The target was a DUF5753 domain-containing protein from Pseudonocardiaceae.

Target sequence: MILGALGVTTADRDRILDLAEDAKDATWLETSIPGVHRQLLALIEFERTARLITEVSPLLIPGLLQTGDYARAIMTGAGHRGHEAESRVMVRLGRKEILVRRKPVELVALIGEQAIRQPLGGPDVMAEQLHHLSEMAQRPNITIQVIPATGSIWHPGLTGPFTLLEFPLAPPMVNLEHHRSSLFLFESDDVSVYKDVVGTVRSIAMSPEESAKLIIDSKDKMEKA

Starting nanobody, numbered sequentially rather than by an antibody scheme: QVQLQESGGGLVQAGGSLRLSCAASGRTDSLNVMGWFRQAPGKEREFVAAVEWKVGVTYYADSVKGRFTISRDNAKNTVFLQMNSLKPEDTAVYYCAGLVYDYDDDPFTPELYWGKGTQVTVSS

In silico complex, binder last:
Amino acid sequence: MILGALGVTTADRDRILDLAEDAKDATWLETSIPGVHRQLLALIEFERTARLITEVSPLLIPGLLQTGDYARAIMTGAGHRGHEAESRVMVRLGRKEILVRRKPVELVALIGEQAIRQPLGGPDVMAEQLHHLSEMAQRPNITIQVIPATGSIWHPGLTGPFTLLEFPLAPPMVNLEHHRSSLFLFESDDVSVYKDVVGTVRSIAMSPEESAKLIIDSKDKMEKA
Amino acid sequence: QVQLQESGGGLVQAGGSLRLSCAASGRTDSLNVMGWFRQAPGKEREFVAAVEWKVGVTYYADSVKGRFTISRDNAKNTVFLQMNSLKPEDTAVYYCAGLVYDYDDDPFTPELYWGKGTQVTVSS
């Protein structure tokens, strides 16, 4: 209960990170749920304790905003199959609780236009996913902004998605996911680069209102396909 | 601990309907997601449908989308699966699943609970 009541301290963060790093090589630290590793559980704990989460997601819908069918399409395309894929979908579905509880986390989702337009999982799956985005965007704690495909600003030091996590009582951190690994950055110089990137991306992103219209237009096109 | 009890299985003709129920008991205040899986003879257990407990967002396997509807009654800690337009390939044991997140655990360890299953048989 200490993490929920007092927020994450630096010592708590370091302990969680140490457990996640040790679990990469130790099978006795694997969870009882197939395909769910301690690195994902560490991310879930950090997400739960964050005050503000900023997702920069150029090519995919952010995990916290994914429907189950969208998440399954990604996992199947990445080669995860059978009960492992199903278990991972269930766990990712449960992560969404932090957005709707009594004291919800604030979420800023910066989503690439390409991610909105690509019919991942087929038109029906994507239409459902876009509808879900529209519903979640109406929540006061959730801001969705689309990064336009044209006039894109190249931002240094980043070739893919990242998550910036800001906490009430601990310094911010960045999570990077790449194939079979998850990297947590917490050194102030490293994190500062990503905070600057967020500022730049937000300045070129469509307004929340413009973004909502584009999402609805794309959903409508998926329904007609 | 959470205990899951399914009911409502049986024999039905193709094109018919059936409604499954799953009642949860025990430490239900920590339920996060509830859903249904099924296992046909000689096949692996596969996902059918799930509902996130607080907001009620639902998800379906492609093979059942449009035919099956998952719903919940939070007051009774019960999840339902309404199965319409049933086909012989829907024949399976249907298992209720409950995902419990206990953030007080250190280390945090989510648990997935299963019911004993209920048989659904769809005759051609």
């Amino acid at each position: 209960m200490i993490l929920g009541a007092l927020g994450v301290t630096t010592a708590d963060r370091d302990r969680i990170l140490d457990l996640a790093e040790d679990a990469k090589d130790a099978t006795w630290l694997e969870t009882s749920i197939p395909g769910v590793h301690r690195q994902l559980l560490a991310l879930i704990e950090f997400e739960r304790t964050a005050r503000l989460i900023t997702e920069v997601s150029p090519l995919l819908i952010p995990g916290l905003l994914q429907t189950g069918d969208y998440a399954r399409a990604i996992m199947t395309g990445a080669g995860h199959r059978g009960h492992e894929a199903e278990s991972r979908v269930m766990v990712r579905l449960g992560r969404k609780e932090i957005l709707v509880r009594r004291k919800p986390v604030e979420l800023v989702a910066l989503i690439g236009e390409q991610a909105i337009r690509q019919p991942l999982g087929g038109p029906d799956v994507m239409a459902e996913q876009l509808h879900h985005l529209s519903e979640m965007a109406q929540r006061p704690n959730i801001t969705i902004q689309v990064i336009p495909a044209t006039g894109s600003i190249w931002h240094p030091g980043l070739t893919g998605p990242f998550t910036l996590l800001e906490f009430p009582l601990a310094p911010p951190m960045v999570n990077l996911e790449h194939h079979r690994s998850s990297l947590f950055l917490f050194e102030s110089d490293d994190v500062s680069v990503y905070k600057d990137v967020v500022g730049t991306v937000r300045s070129i992103a469509m307004s929340p209102e413009e973004s909502a219209k584009l999402i609805i237009d794309s959903k409508d096109k998926m329904e007609k396909a | 601990q959470v205990q899951l009890q399914e009911s409502g299985g049986g024999l039905v003709q193709a094109g018919g309907s059936l409604r499954l129920s799953c009642a949860a008991s025990g430490r239900t205040d920590s339920l996060n997601v509830m859903g249904w899986f099924r296992q046909a003879p000689g096949k692996e257990r596969e996902f059918v449908a799930a509902v996130e407990w607080k907001v009620g967002v639902t998800y379906y396997a492609d093979s059942v989308k449009g035919r099956f509807t998952i719903s919940r009654d939070n007051a009774k800690n019960t999840v339902f699966l309404q199965m319409n337009s049933l086909k012989p390939e829907d024949t399976a044991v249907y298992y209720c699943a409950g995902l419990v997140y206990d953030y007080d655990d250190d280390p945090f360890t989510p648990e997935l609970y299963w019911g004993k299953g209920t048989q659904v048989t769809v005759s051609s």

All structures and binding outcomes here are predictions, with no measurements behind them.

The first trial was L99S/Y103L, and the bottom line was poorer predicted binding than the starting design. In the nanobody's CDR3, L99 had rested against target M90 and V91, while Y103 lay along target R48. The variant could not be placed reliably, so its contacts were unknown. Serine probably left the hydrophobic M90 and V91 less well covered, but the two substitutions came together and neither could be blamed alone. The starting design remained the incumbent.

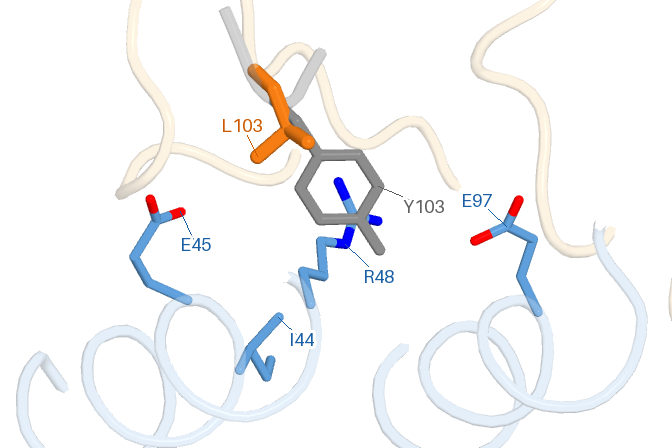
Y103L near target I44, E45, R48 and E97, with the old side chain in gray, the new one in orange and target residues in blue. Here and below, any dashes link polar atoms that lie close in one sampled model; some don't hold up in repeat predictions, and the text doesn't count them.

For Y101R/P110M, the model expected binding to fall. Binder Y101 had touched target G94 and hydrogen-bonded to the backbone of V91, and binder P110, further along CDR3, had met target I33 and L41. No dependable pose emerged afterward. Trading two rings for long, flexible side chains may have loosened the fit, though their separate effects were unknown. Both were dropped.

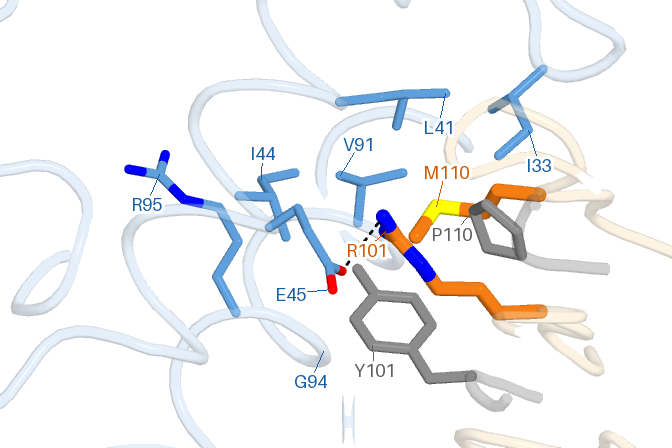
Y101R/P110M with target I33, L41, I44, E45, V91 and G94.

With E52Y/L99A, affinity for the target was predicted to decrease. Binder E52, in CDR2, had sat against target L93, close to the M90 and V91 covered by binder L99. The variant's binding geometry was uncertain. This was another loss involving a shorter side chain at 99, which suggested that leucine's bulk mattered, although the tyrosine could also have contributed. The incumbent stayed.

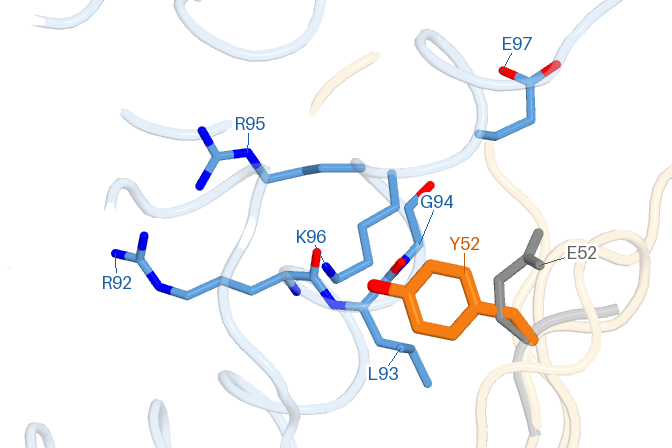
E52Y, overlaid on the earlier design's pose, beside target L93, K96 and E97.

Per the model, A50W/E52W moved binding downward relative to the incumbent. Binder A50 had only grazed target M90 and L93, and binder E52 had leaned on the same L93. A light contact can look like spare room, but two tryptophans in CDR2 may have been more than this spot could hold. Without a trustworthy pose, crowding remained an inference. Neither substitution was kept.

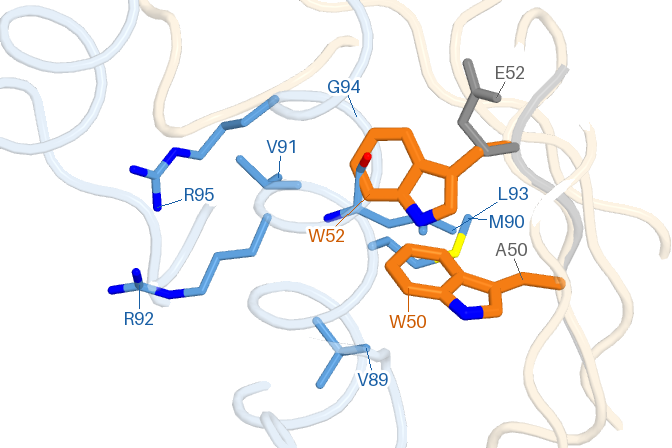
A50W/E52W, overlaid on the earlier design's pose, along the target stretch from V89 to R95.

The bottom line on P107K was greatly improved predicted binding. Binder P107, in CDR3, had contacted target L19 and R38, whereas the lysine found no consistent partner. Instead, the nanobody shifted on the target. Its framework R45 reached target E86, its F47 moved from target E86 to L93, and its Y59 gave up target G68 and gained K96. A salt bridge between binder K65 and target D69 was lost.

The lysine's own contacts did not explain the gain. Proline restricts the backbone, so removing it plausibly let the loop relax and the whole domain settle differently. The P107K variant became the incumbent.

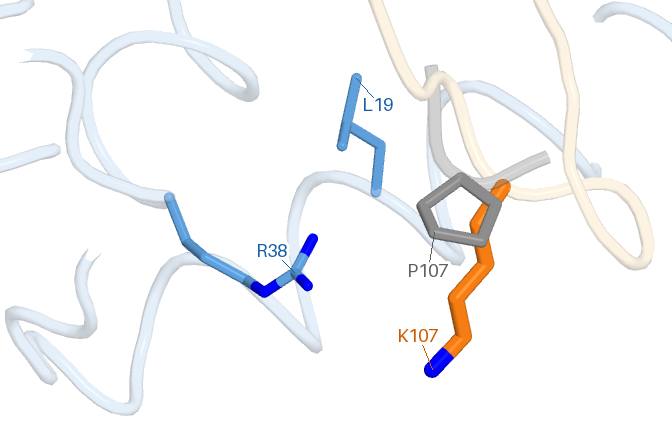
P107K with target L19 and R38.

For G35L, the model expected binding to fall sharply. Binder G35, at the end of CDR1, had been in marginal contact with target M90, and the leucine variant had no reliable placement. The likeliest reading was that glycine's lack of a side chain left space for the methionine or for neighboring nanobody residues, and leucine intruded on it. Glycine was retained.

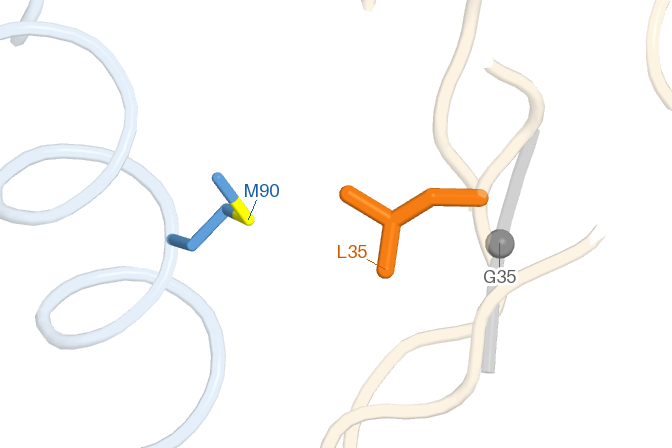
G35L beside target M90.

With A97D/Y101S, predicted affinity decreased steeply. At the base of CDR3, binder A97 had touched target M90. Binder Y101 by now lay against target R48 and G94, with a hydrogen bond to the G94 backbone. The new contacts could not be established. Burying an aspartate beside methionine would be costly, and serine would give up the ring's broad surface, so either or both could have been responsible. The pair was discarded.

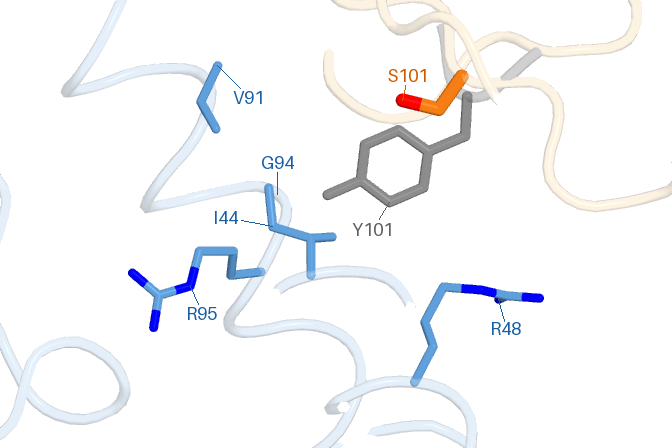
Y101S among target I44, R48, V91, G94 and R95.

Per the model, E52I moved binding upward. In the shifted pose, binder E52 had only skimmed target L93, K96, E97 and V100. Isoleucine settled against target E97. Elsewhere, binder V57 gained contact with target V100 and binder P110 with target I33, while binder F108 lost target R48.

Charged side chains have hydrocarbon stems that a nonpolar residue can lean on. Isoleucine probably took advantage of that while also removing a negative charge near E97. It was carried forward with P107K.

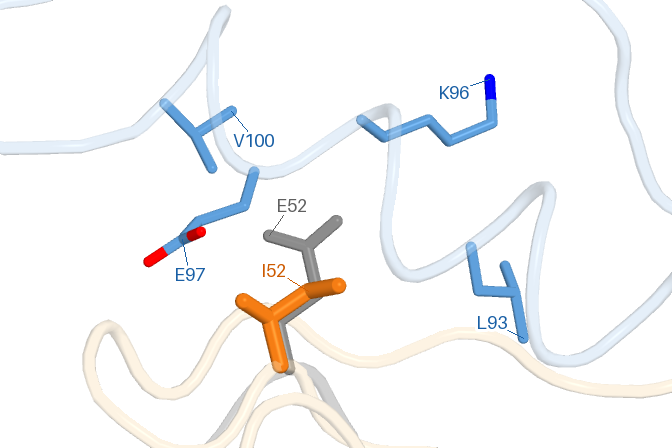
E52I facing target L93, K96, E97 and V100.

On F108H/P110L, the bottom line was improved binding in the model. Binder F108 had rested on target L41, I44 and E45. H108 instead hydrogen-bonded to target R15 and E45, lay against R15 and W28, and formed backbone-to-backbone hydrogen bonds with W28 and E30. Binder L110 kept proline's contacts with target I33 and L41, added V91, and made backbone hydrogen bonds to E30 and T31.

The rest of CDR3 adjusted too. Y101 gained a hydrogen bond to target E45, Y103 came against target R48, and K107 met target E30 while leaving the like-charged R38. Unlike proline, leucine has a backbone NH to donate, which may have helped CDR3 pair with this target loop, and histidine offered a ring capable of polar bonds. Neither was tested alone, so they shared the credit, and both joined the incumbent.

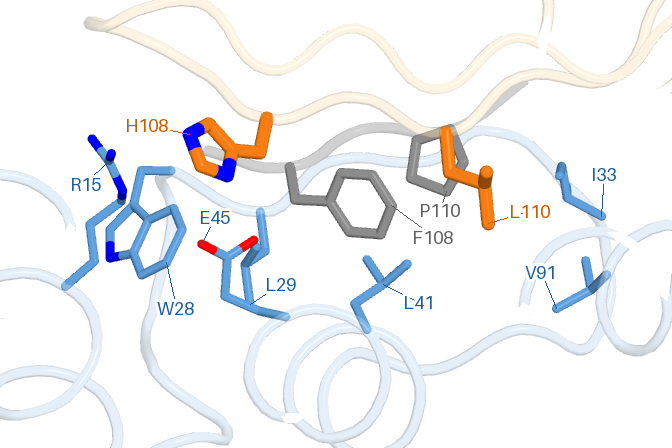
F108H/P110L with target R15, W28, I33, L41, E45 and V91.

For Y103A, the model expected binding to hold. Binder Y103 had lain against target R48, whereas alanine made no lasting contact, and binder Y101 also lost its contact with target I44. Removing an entire aromatic ring at no clear cost suggested that position 103 contributed little in this design. With no gain, the incumbent kept its tyrosine.

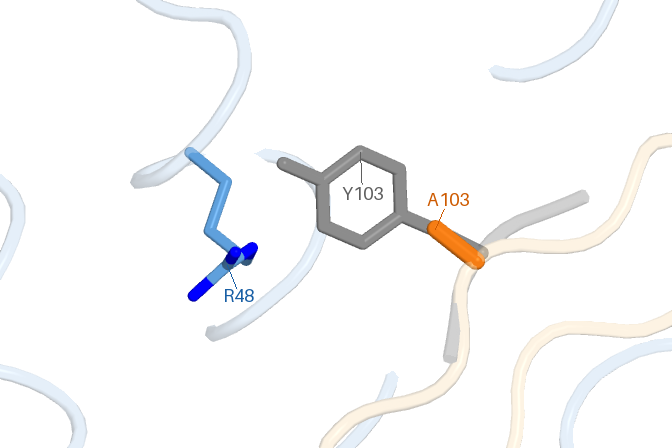
Y103A next to target R48.

With V57Q, affinity was predicted to stay put. Binder V57, in CDR2, had made a hydrophobic contact with target V100, and glutamine only brushed target R139. The position seemed to be a tolerant one at the edge of the interface, where a polar side chain could presumably stay solvated. The substitution was not adopted.

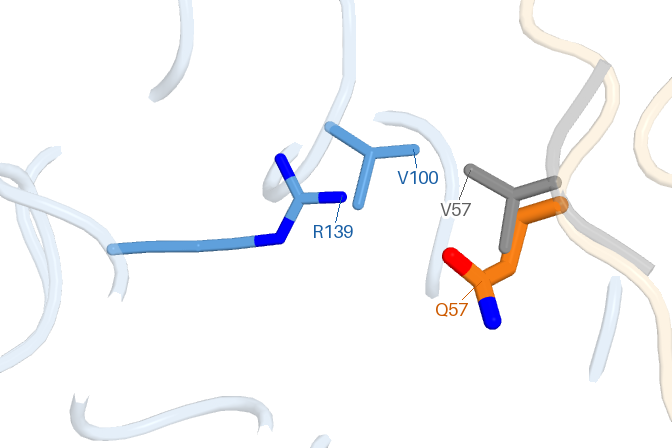
V57Q with target V100 and R139.

Per the model, Y101F/L110V moved binding neither up nor down. Binder Y101 had touched target I44 and R48 and hydrogen-bonded to E45. Phenylalanine, lacking the hydroxyl, lost that bond and sat against I44 and G94. Binder V110 kept target L41 and the backbone hydrogen bonds to E30 and T31, but no longer reached I33 or V91.

Unless the two effects cancelled, this suggested that the ring at 101 and the backbone bonds at 110 mattered more than the hydroxyl or leucine's extra reach. The incumbent was unchanged.

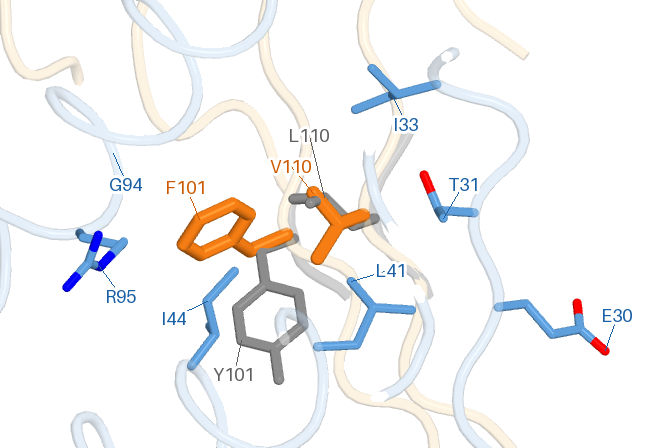
Y101F/L110V with target E30, T31, I33, L41, I44 and G94.

The bottom line on G98T was that predicted binding was essentially unaffected. Glycine and threonine at this CDR3 position both made only glancing contact with target M90, and neighboring binder A97 lost its contact with that methionine. A small side chain apparently fitted here without adding anything useful, so G98 stayed.

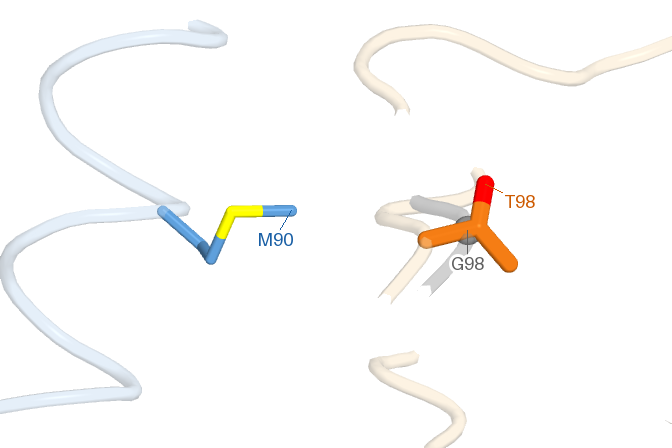
G98T beside target M90.

For I52K, the model expected binding to fall. Binder I52 had rested on target E97, but lysine lay against target K96, and no salt bridge to E97 appeared. Binder V57, Y59 and A97 lost their respective contacts with target V100, K96 and M90, while binder Y101 gained target G94 and binder K107 gained target W28.

With opposite charges side by side at target K96 and E97, either charge at position 52 risked a repulsive neighbor. That may be why isoleucine was favored over both glutamate and lysine. I52 was retained.

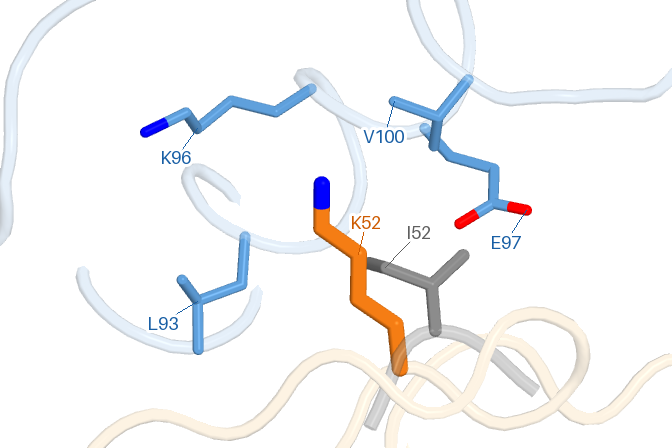
I52K facing target L93, K96, E97 and V100.

With L99R, affinity was predicted to decrease by a wide margin. Binder L99 had still covered target M90 and V91, and the arginine variant could not be positioned with any certainty. This trial isolated position 99, where a long, charged side chain probably suited the hydrophobic patch badly. The earlier losses involving serine and alanine were consistent with a need for nonpolar bulk. Leucine stayed.

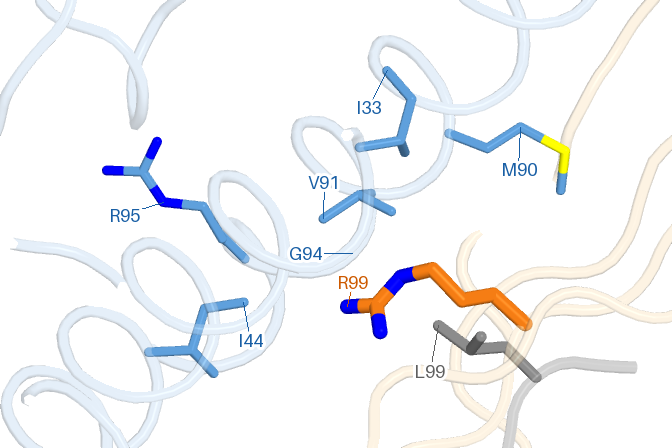
L99R among target I33, I44, M90, V91, G94 and R95.

Per the model, K107Y left binding about level with the incumbent. Binder K107 had lain against target E30 and formed a salt bridge with it. Tyrosine gave up the bridge but touched both E30 and W28. Positive charge therefore seemed dispensable here, which fitted the idea that the earlier gain came from removing proline. The lysine was kept.

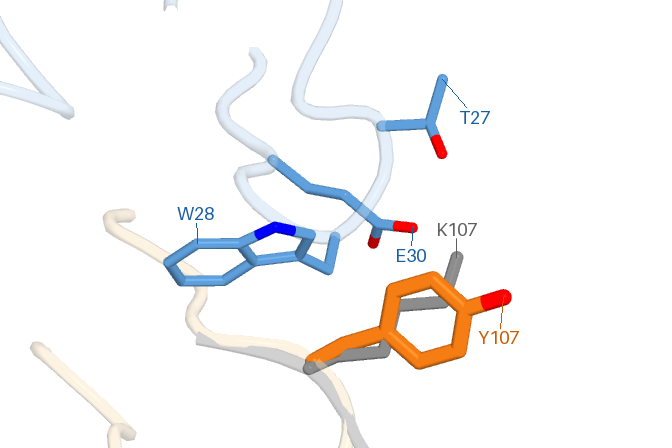
K107Y with target T27, W28 and E30.

The best design overall was E52I/P107K/F108H/P110L, which was predicted to bind far better than the start and had a confidently modelled interface.

Final sequence: QVQLQESGGGLVQAGGSLRLSCAASGRTDSLNVMGWFRQAPGKEREFVAAVIWKVGVTYYADSVKGRFTISRDNAKNTVFLQMNSLKPEDTAVYYCAGLVYDYDDDKHTLELYWGKGTQVTVSS

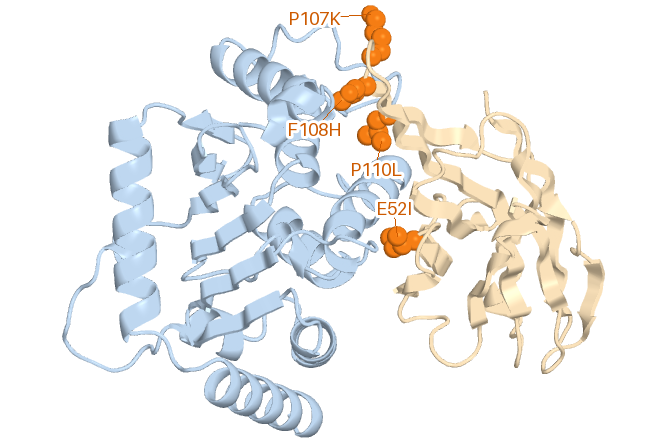
The whole final complex, with the target in pale blue, the nanobody in pale orange and the side chains that differ from the start as orange spheres.

The predictions favored a binder that covered the target's helical stretch from E86 to V100 with a close-fitting, largely hydrophobic surface. Target M90 was central, contacted by binder V33, F37, A97 and L99, with L112 alongside, while binder F47 and Y59 covered target L93. Leucine was the best residue tried at 99, and glycine was strongly preferred to leucine at 35. Keeping alanine at 50 and 97 looked prudent, though that evidence came from paired substitutions. At binder 52, isoleucine did better than either charge.

The predictions also favored a CDR3 whose backbone could hydrogen-bond to the target loop from W28 to T31. That went with lysine or tyrosine in place of proline at binder 107, and histidine at 108 together with leucine or valine at 110. An aromatic ring seemed the safest choice at 101, while 57, 98 and 103 tolerated the single substitutions tried. The things to avoid, as modelled, were proline at 107, a shortened side chain at 99, and charge or substantial extra bulk around target M90.